The target is a tetratricopeptide repeat protein from Haemophilus influenzae.

Target sequence: MADAQFNLGFMYDGGRGVKQDDFEAVKWFRKAVEQGDAAAQLKLGNMYANGRGVKQDDFEAVKWFRKAAEQGDAAAQFNLGFMYDKGRGVKQDDFEAVKWFRKAAEQGDAKAQLSLGVMYDKGRGVKQDDFEAMKWYRKTAEQGNANAQALLGFAYLLGQ

Starting binder sequence: MIEEIIKEFKEYLERLKNSKDEMTTEDAVKILELAIELISAGGSKEDIKELLDLFIEYIEYELFNQPST

The predicted pose of the binder on its target:
């Protein structure tokens, strides 16, 4: 049931086999989240964060991101970390941001890996550590991320 | 020539911000080519660090203004 509801929401969200429709997407995602579907929780959180098919609402976005993040959804963990980093829907908190970025990064989420590397590079929410930053940048670059590839290039130029 | 290369680097990053597209491998190459040009022009480690700091600011912008879908 939840899988079908999520799939309908996903089709309307991207206009896949139907005309794209944010209101229909939200309607189906809401039904799927009633069943605890983590992918639907992530999507519904994104709809609130961006005001798609609903009035923009960061508090609702955080609520849904947290539910999905607590179920282990890596993209939701990254998004929750992002919300703490920006103070959107929650009080700004670098320590909470790093906590959630690390969880997503350890699952291989490339945006979270890059974010964690930047946090180490700047000493935000963790003690500043170039070595840790480089470790995360390498992992991110190994996934083909162009930002991380350029960061590695800068490191080599500076290390001469 | 150093100031001109730094200016070009800043302008390139602004164009990337305005494009709203994710950075590509071609963009990474261009950014590194500018850093290499800076070295060739006699740029110091401090000049390269300035470019790196600007690039990290761009990365923070890209990551933190567009939540994951």
């Amino acid at each position: 049931m939840a899988d079908a509801q999520f799939n309908l929401g996903f089709m309307y969200d991207g206009g896949r086999g139907v005309k794209q429709d944010d209101f229909e997407a939200v309607k189906w995602f809401r039904k799927a989240v009633e069943q605890g579907d983590a992918a639907a929780q992530l999507k519904l959180g994104n709809m609130y964060a961006n005001g798609r098919g609903v009035k923009q609402d960061d508090f609702e976005a955080v609520k849904w991101f947290r539910k999905a993040a607590e179920q282990g959804d890596a993209a939701a963990q990254f998004n929750l970390g992002f919300m703490y980093d920006k103070g959107r829907g929650v009080k700004q908190d670098d320590f909470e941001a790093v906590k959630w970025f690390r969880k997503a990064a350890e699952q291989g989420d490339a945006k979270a890996q890059l974010s964690l590397g930047v946090m180490y590079d700047k000493g935000r929410g963790v003690k500043q550590d170039d070595f840790e930053a480089m470790k995360w940048y390498r992992k991110t670059a190994e996934q083909g991320n162009a930002n991380a590839q350029a960061l590695l290039g800068f490191a080599y130029l500076l290390g001469q | 020539m150093i100031e001109e290369i730094i200016k070009e680097f800043k302008e390139y990053l602004e164009r990337l911000k305005n494009s709203k597209d994710e950075m590509t491998t071609e963009d990474a190459v261009k950014i590194l080519e500018l850093a290499i040009e800076l070295i060739s022009a006699g740029g110091s480690k401090e000049d390269i660090k300035e470019l790196l700091d600007l690039f990290i600011e761009y990365i923070e912008y890209e990551l933190f203004n567009q939540p994951s879908t």

Every structure and every verdict on binding here comes from computation, not from experimental measurement.

Would R15L be a step backward from the incumbent, the best design so far, which for now is the starting binder?

Result: No, the prediction is more like standing still. In the binder's first helix, neither Arg15 nor Leu15 keeps steady contact with the target, which probably explains the indifference. Elsewhere, binder Gln66 gains a backbone hydrogen bond to target Lys111 and binder Ser68 meets target Ala75, without evident benefit. The incumbent stays.

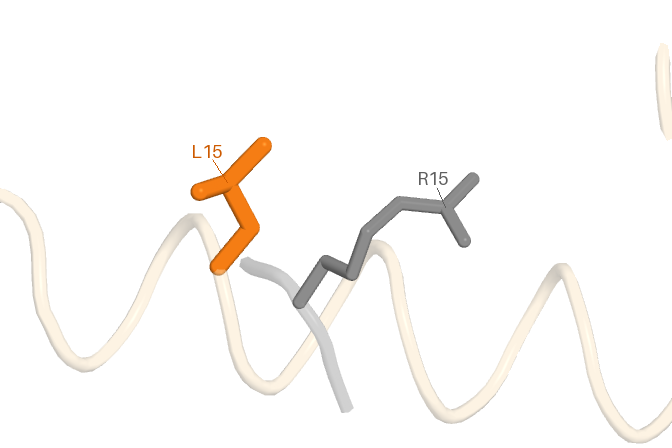
R15L is shown with the old side chain in gray and the new one in orange; target residues, blue in these close-ups, are too distant to appear here. Only one of the repeated predictions is pictured each time, with dashes for its possible hydrogen bonds; some don't hold up in repeat predictions, and the text doesn't count them.

Can you tell whether I39V leaves the binder binding better or worse than the incumbent?

Result: Neither; predicted binding looks about equal. Ile39, in the binder's second helix, rests against target Leu157. Valine is one carbon shorter and no longer reaches the target consistently, so this hydrophobic contact appears dispensable. Ile39 is retained.

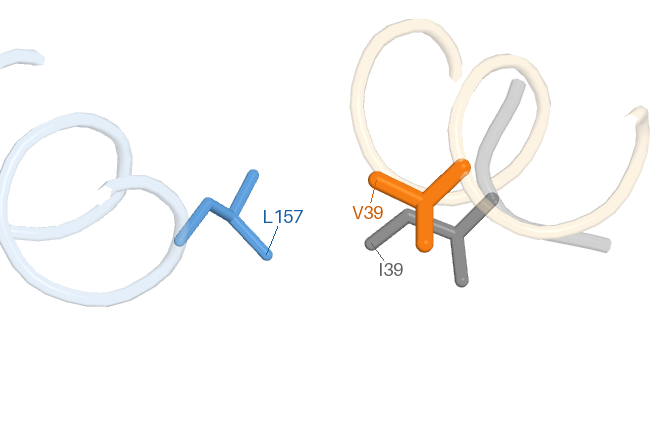
I39V is shown beside target Leu157.

Might A35K make this a weaker binder?

Result: Yes, far weaker by prediction. Ala35, in the second helix, lies against target Phe154. With lysine there, the complex has no reliable modelled arrangement, so no new contacts can be described. A plausible reading is that a long, charged side chain cannot be accommodated where a methyl group meets an aromatic ring. Ala35 stays.

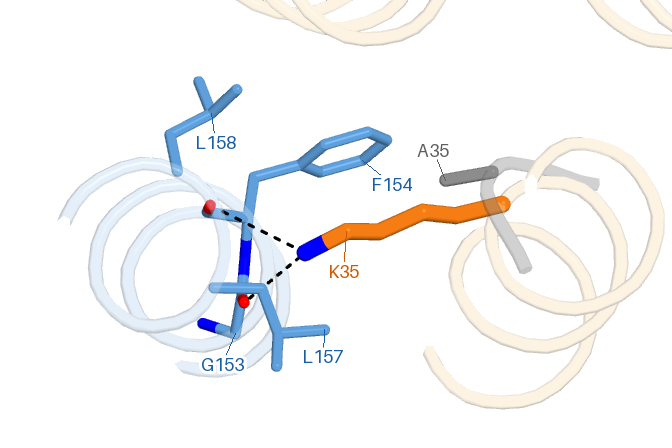
A35K is shown with target Gly153, Phe154, Leu157 and Leu158.

Would A28L set the binder back?

Result: Yes, predicted binding worsens. Ala28, earlier in the second helix, touches target Ala146, whereas Leu28 meets target Gln149 and Ala150. Leucine offers more hydrophobic surface, but alanine facing alanine suggests closely spaced helices, and the extra bulk may disturb that fit. The substitution is dropped.

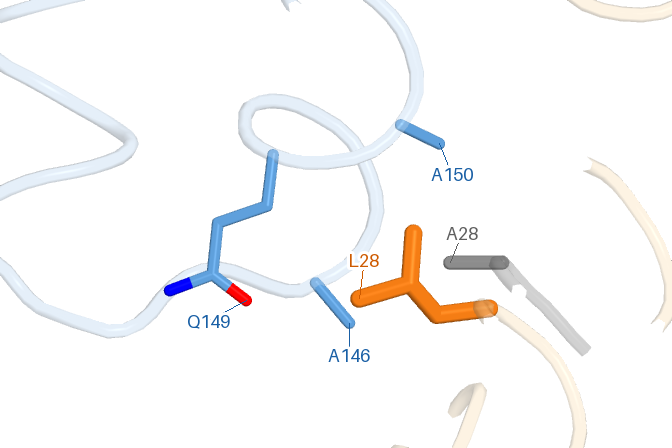
A28L is shown with target Ala146, Gln149 and Ala150.

Does A28R leave binding better or worse than in the incumbent?

Result: Worse, according to the prediction. Arg28 keeps alanine's contact with target Ala146, reaches Ala150 and hydrogen-bonds to Asn147. However, binder Met23 loses target Ala146 and Asn147, binder Ile48 loses target Phe154, and binder Asp53 comes near the like-charged target Asp121. As with leucine, a larger residue seems to unsettle the fit, and the new hydrogen bond does not compensate. Ala28 remains.

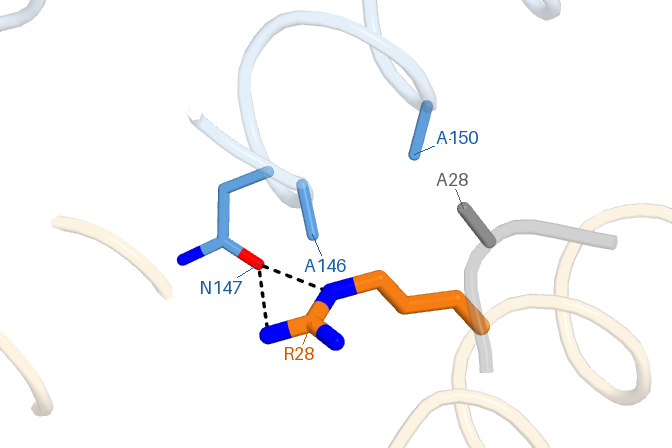
A28R is shown with target Ala146, Asn147 and Ala150.

Could the F64L change weaken binding?

Result: Not weaker, just equivalent in the model. Phe64, at the end of the binder's third helix, leans on target Phe82 and Lys86, and leucine does the same, so an aromatic ring seems unnecessary. Binder Gln66 gains a backbone hydrogen bond to target Lys111, and binder Ser68 touches target Ala75, as in the R15L design. The incumbent is unchanged.

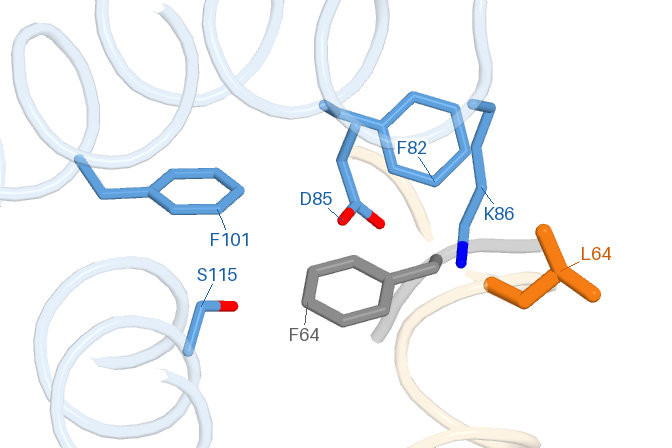
F64L is shown with target Phe82, Asp85, Lys86, Phe101 and Ser115.

Would P67F be a step backward for this binder?

Result: No, a predicted step forward. Pro67, in the binder's C-terminal tail, has no lasting contact with the target. Phe67 settles among target Ala49, Phe65, Asn79, Phe82, Met83 and Arg88, and neighboring binder Ser68 gains contact with target Ala75. The likely benefit is a hydrophobic anchor for the tail in a largely nonpolar pocket, although removing proline's backbone constraint may also help. This design becomes the incumbent, and P67F is carried forward.

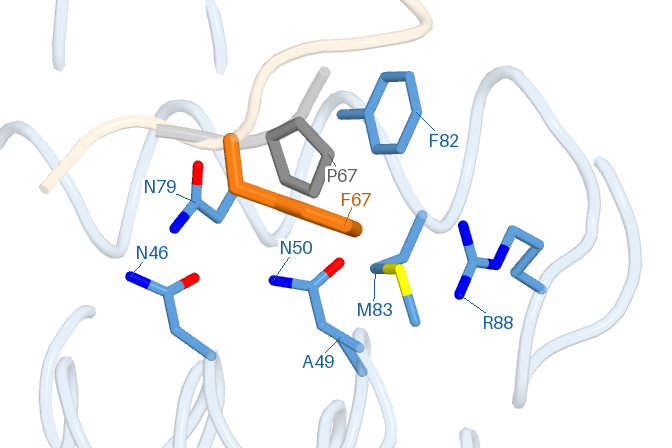
P67F is shown with target Asn46, Ala49, Asn50, Asn79, Phe82, Met83 and Arg88.

Is binding better or worse with I5V than in the new incumbent?

Result: Neither; the two are predicted to bind about equally. Ile5 sits in the first helix without sustained target contact, as does Val5. Trimming a carbon here presumably changes little that the target encounters. Ile5 is kept.

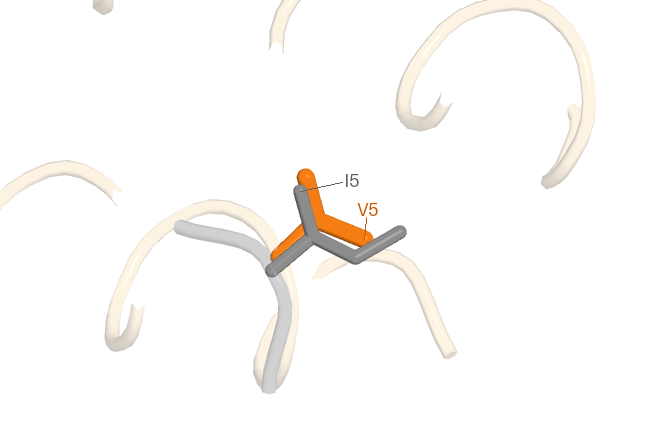
I5V is shown with no target residue near enough to draw.

Might L32Q make the binder hold its target less tightly?

Result: Yes, a weaker binder is predicted. Leu32, in the second helix, covers target Ala150, Gly153 and Phe154. Gln32 keeps only Ala150 of these and hydrogen-bonds to the backbone of target Gln149. Binder Thr25 also loses its hydrogen bond to Gln149, while binder Ala28 and Ile36 part from target Ala150 and Leu157, respectively. A polar amide probably suits this nonpolar surface poorly and disturbs the helix's seating. Leu32 stays.

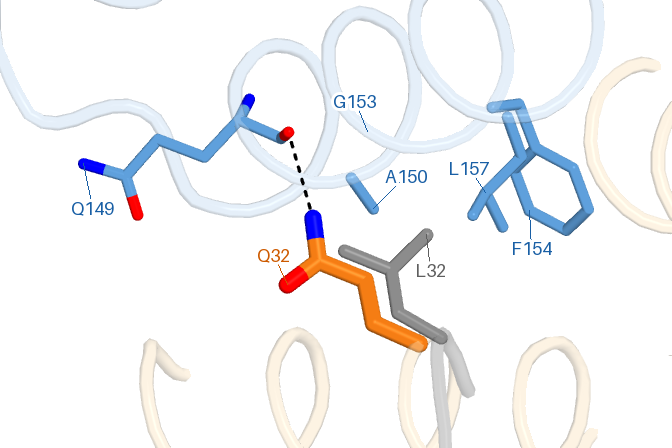
L32Q is shown with target Gln149, Ala150, Gly153, Phe154 and Leu157.

Would E62S cost the binder ground?

Result: No, it is predicted to stay roughly in place. Glu62, in the third helix, hydrogen-bonds to target Asn147, while the shorter serine makes no stable contact. Binder Phe64 picks up target Phe101. Either the hydrogen bond is worth little, as is common where water competes, or the new contact offsets its loss. The incumbent stands.

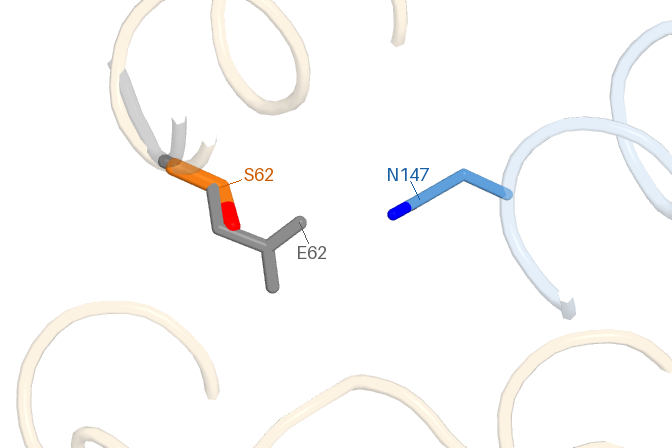
E62S is shown beside target Asn147.

Can you tell whether L32V leaves binding better or worse?

Result: Neither; computed binding is much the same. Valine preserves leucine's contacts with target Ala150 and Gly153 but gives up Phe154. Glutamine also lost Phe154 and fared worse, so that loss alone is unlikely to explain its setback. Nonpolar character seems to matter more than reach at binder position 32. The incumbent keeps leucine.

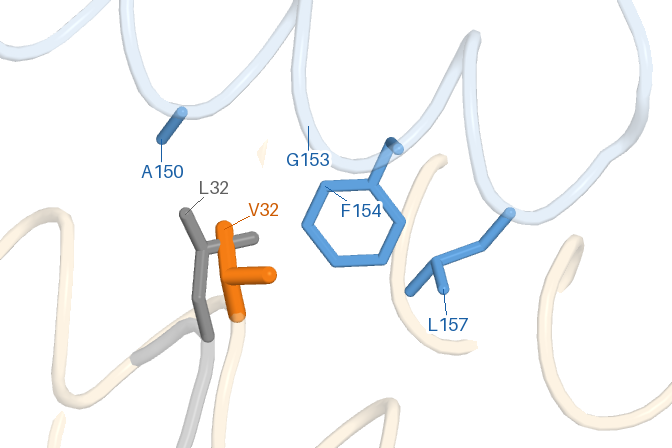
L32V is shown with target Ala150, Gly153, Phe154 and Leu157.

Could S68Q make this a weaker binder?

Result: Not weaker, just comparable in the prediction. In the tail, Ser68 makes backbone hydrogen bonds to target Asn46 and Asn79 and touches Ala75. Gln68 keeps all of these, reaches target Phe78 and Lys111, and hydrogen-bonds to Asp109. The additions bring no clear gain, perhaps because immobilizing a flexible polar side chain costs about what it returns. Ser68 is retained.

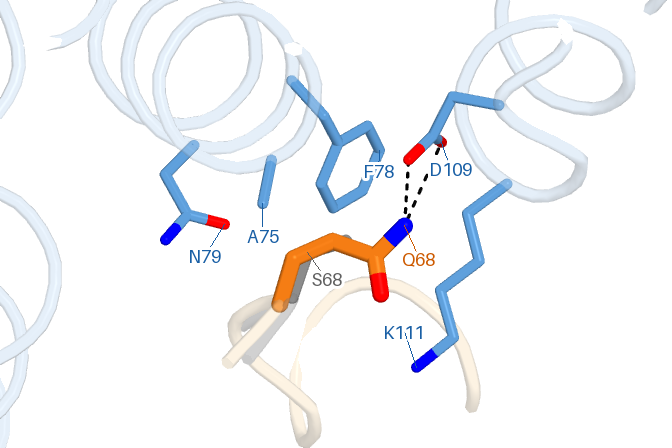
S68Q is shown with target Ala75, Phe78, Asn79, Asp109 and Lys111.

Would A28Y be a step backward?

Result: Yes, predicted binding worsens sharply. In the current incumbent, binder Ala28 sits against target Ala150. Tyr28 touches both Gln149 and Ala150, but binder Thr25 loses its hydrogen bond to target Gln149 and binder Lys49 leaves target Leu158. Hydrophobic, charged and aromatic replacements have now all fared worse, pointing to size as the shared problem. Ala28 stays.

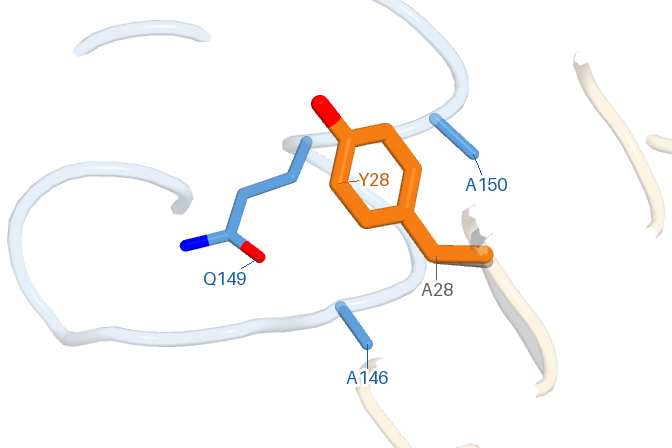
A28Y is shown with target Ala146, Gln149 and Ala150.

Does I31R leave the binder better or worse off than the incumbent?

Result: Much worse, by prediction. Ile31, in the second helix, only grazes target Phe154, yet with arginine no dependable bound arrangement emerges. So slight a contact does not explain the size of the drop. Arginine may bring charge into a hydrophobic region or disrupt the packing of the binder's own helices. The substitution is discarded.

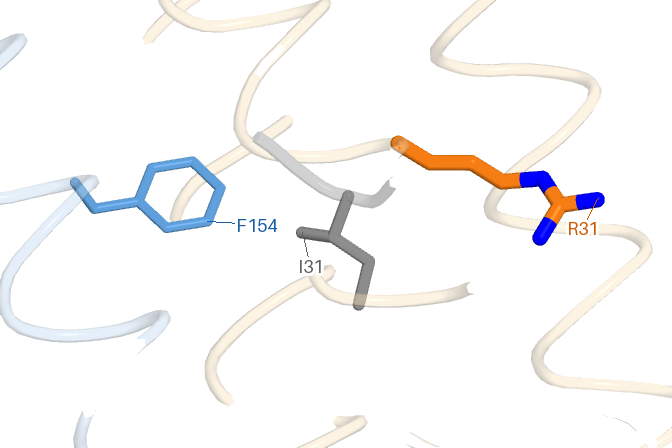
I31R is overlaid on the incumbent's pose beside target Phe154.

Might F64Y weaken the binder's hold?

Result: Not weaker; the model makes it about equivalent. Tyr64 maintains phenylalanine's contacts with target Phe82 and Lys86 and extends to Asp85. The added hydroxyl is tolerated without apparent reward, in keeping with the indifference to leucine here. The binder keeps Phe64.

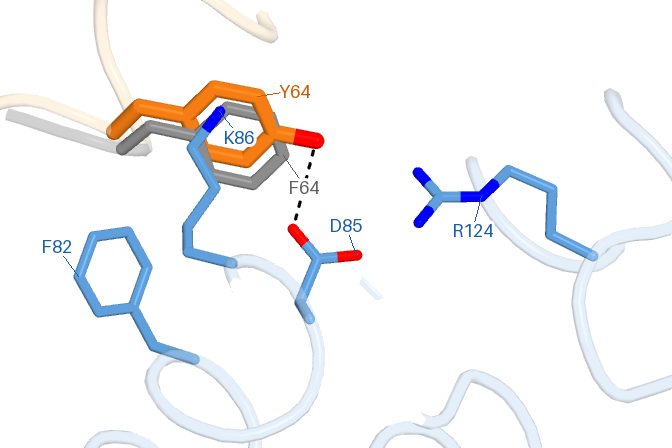
F64Y is shown with target Phe82, Asp85, Lys86 and Arg124.

Would F67I be a move in reverse?

Result: No, predicted binding holds about steady. Ile67 still touches target Asn79 and Phe82 but lacks phenylalanine's contacts with Ala49, Phe65, Met83 and Arg88. Binder Thr69 gains a backbone hydrogen bond to target Lys43, which may compensate. The earlier gain over proline therefore seems not to require an aromatic ring or a full pocket. Phe67 remains in the incumbent.

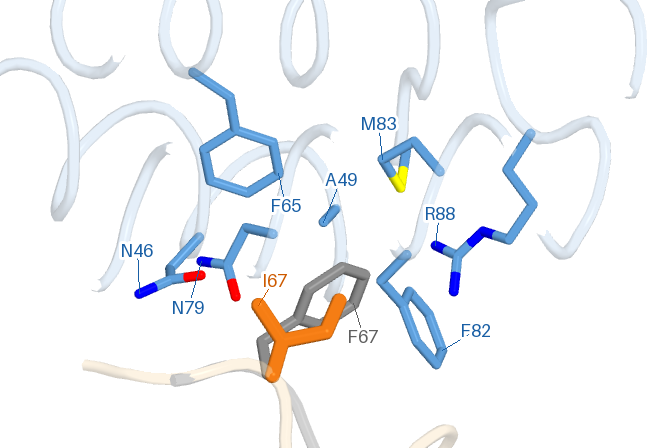
F67I is shown with target Asn46, Ala49, Phe65, Asn79, Phe82, Met83 and Arg88.

Is binding better or worse with F64E?

Result: Neither; it is expected to be about equal. Glu64 lies against target Phe82 and Lys86 just as phenylalanine does, with no salt bridge evident despite the neighboring lysine. Tolerance of leucine, tyrosine and glutamate suggests that binder position 64 is partly exposed and undemanding. The incumbent is unchanged.

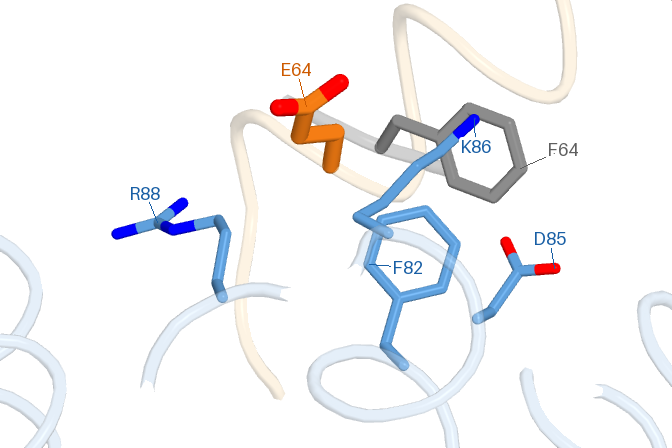
F64E is shown with target Phe82, Asp85, Lys86 and Arg88.

Could L52K make this a weaker binder?

Result: Not weaker; predicted to be stronger, in fact. Leu52, in the third helix, rests against target Phe154. Lys52 preserves that contact, adds target Leu151 and forms a salt bridge with target Asp121. Binder Ile56 also gains Leu151, while binder Lys49 and Leu63 lose target Leu158 and Ser115, respectively. Lysine probably succeeds because its hydrocarbon stem covers the nonpolar surface while its charged tip finds an acidic partner. This design becomes the incumbent.

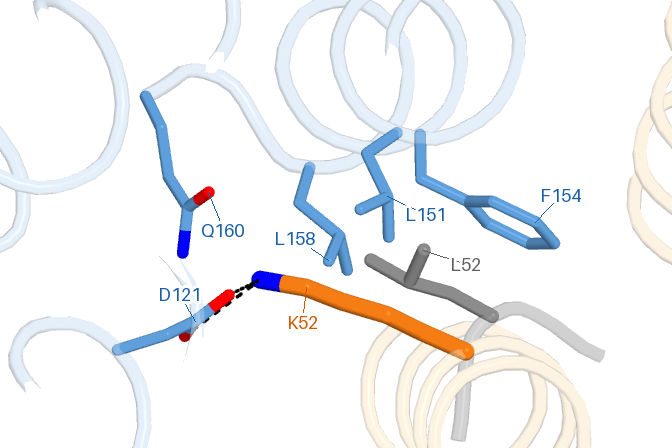
L52K is shown with target Asp121, Leu151, Phe154, Leu158 and Gln160.

The best design overall is P67F+L52K, predicted to bind far better than the starting binder, with a confidently modelled interface.

Final binder sequence: MIEEIIKEFKEYLERLKNSKDEMTTEDAVKILELAIELISAGGSKEDIKELKDLFIEYIEYELFNQFST

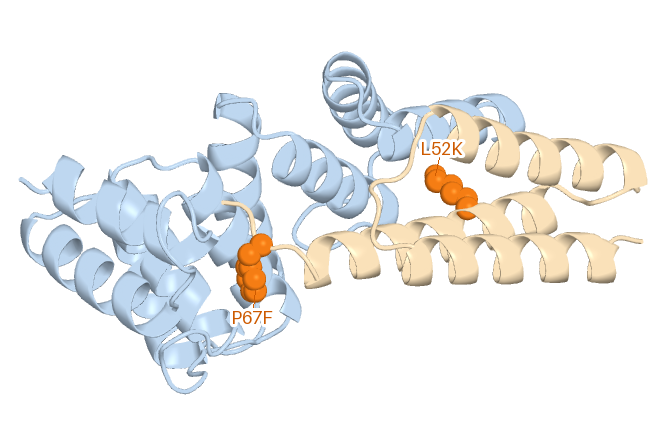
The final complex shows the target in pale blue and the binder in pale orange, with the substituted side chains Lys52 and Phe67 as orange spheres.

The predictions favor a binder that wraps hydrophobic side chains around target Phe154 and the neighboring Ala150, Leu151, Leu157 and Leu158. Binder Ile31, Leu32 and Ala35 serve this surface from the second helix. Phe9, Ile36, Ile48, Leu51, Phe55 and Ile59 also line it, though their importance is untested. Alanine is favored at binder positions 28 and 35, where space appears tight, and a nonpolar residue at 31 and 32, with either leucine or valine acceptable at 32.

The predicted gains lie at binder position 52, where lysine bridges the hydrophobic patch and target Asp121, and at 67, where phenylalanine replaces proline beside target Asn79 and Phe82, with isoleucine doing about as well. Binder positions 5, 15, 39, 62, 64 and 68 tolerate the substitutions tried without improving.

The predictions argue against bulk at binder position 28, a polar side chain at 32, and long, positively charged residues at 31 and 35, even where a substitution brings a new hydrogen bond. Near target Phe154, they favor added charge where it can reach an oppositely charged partner while leaving the nonpolar surface covered.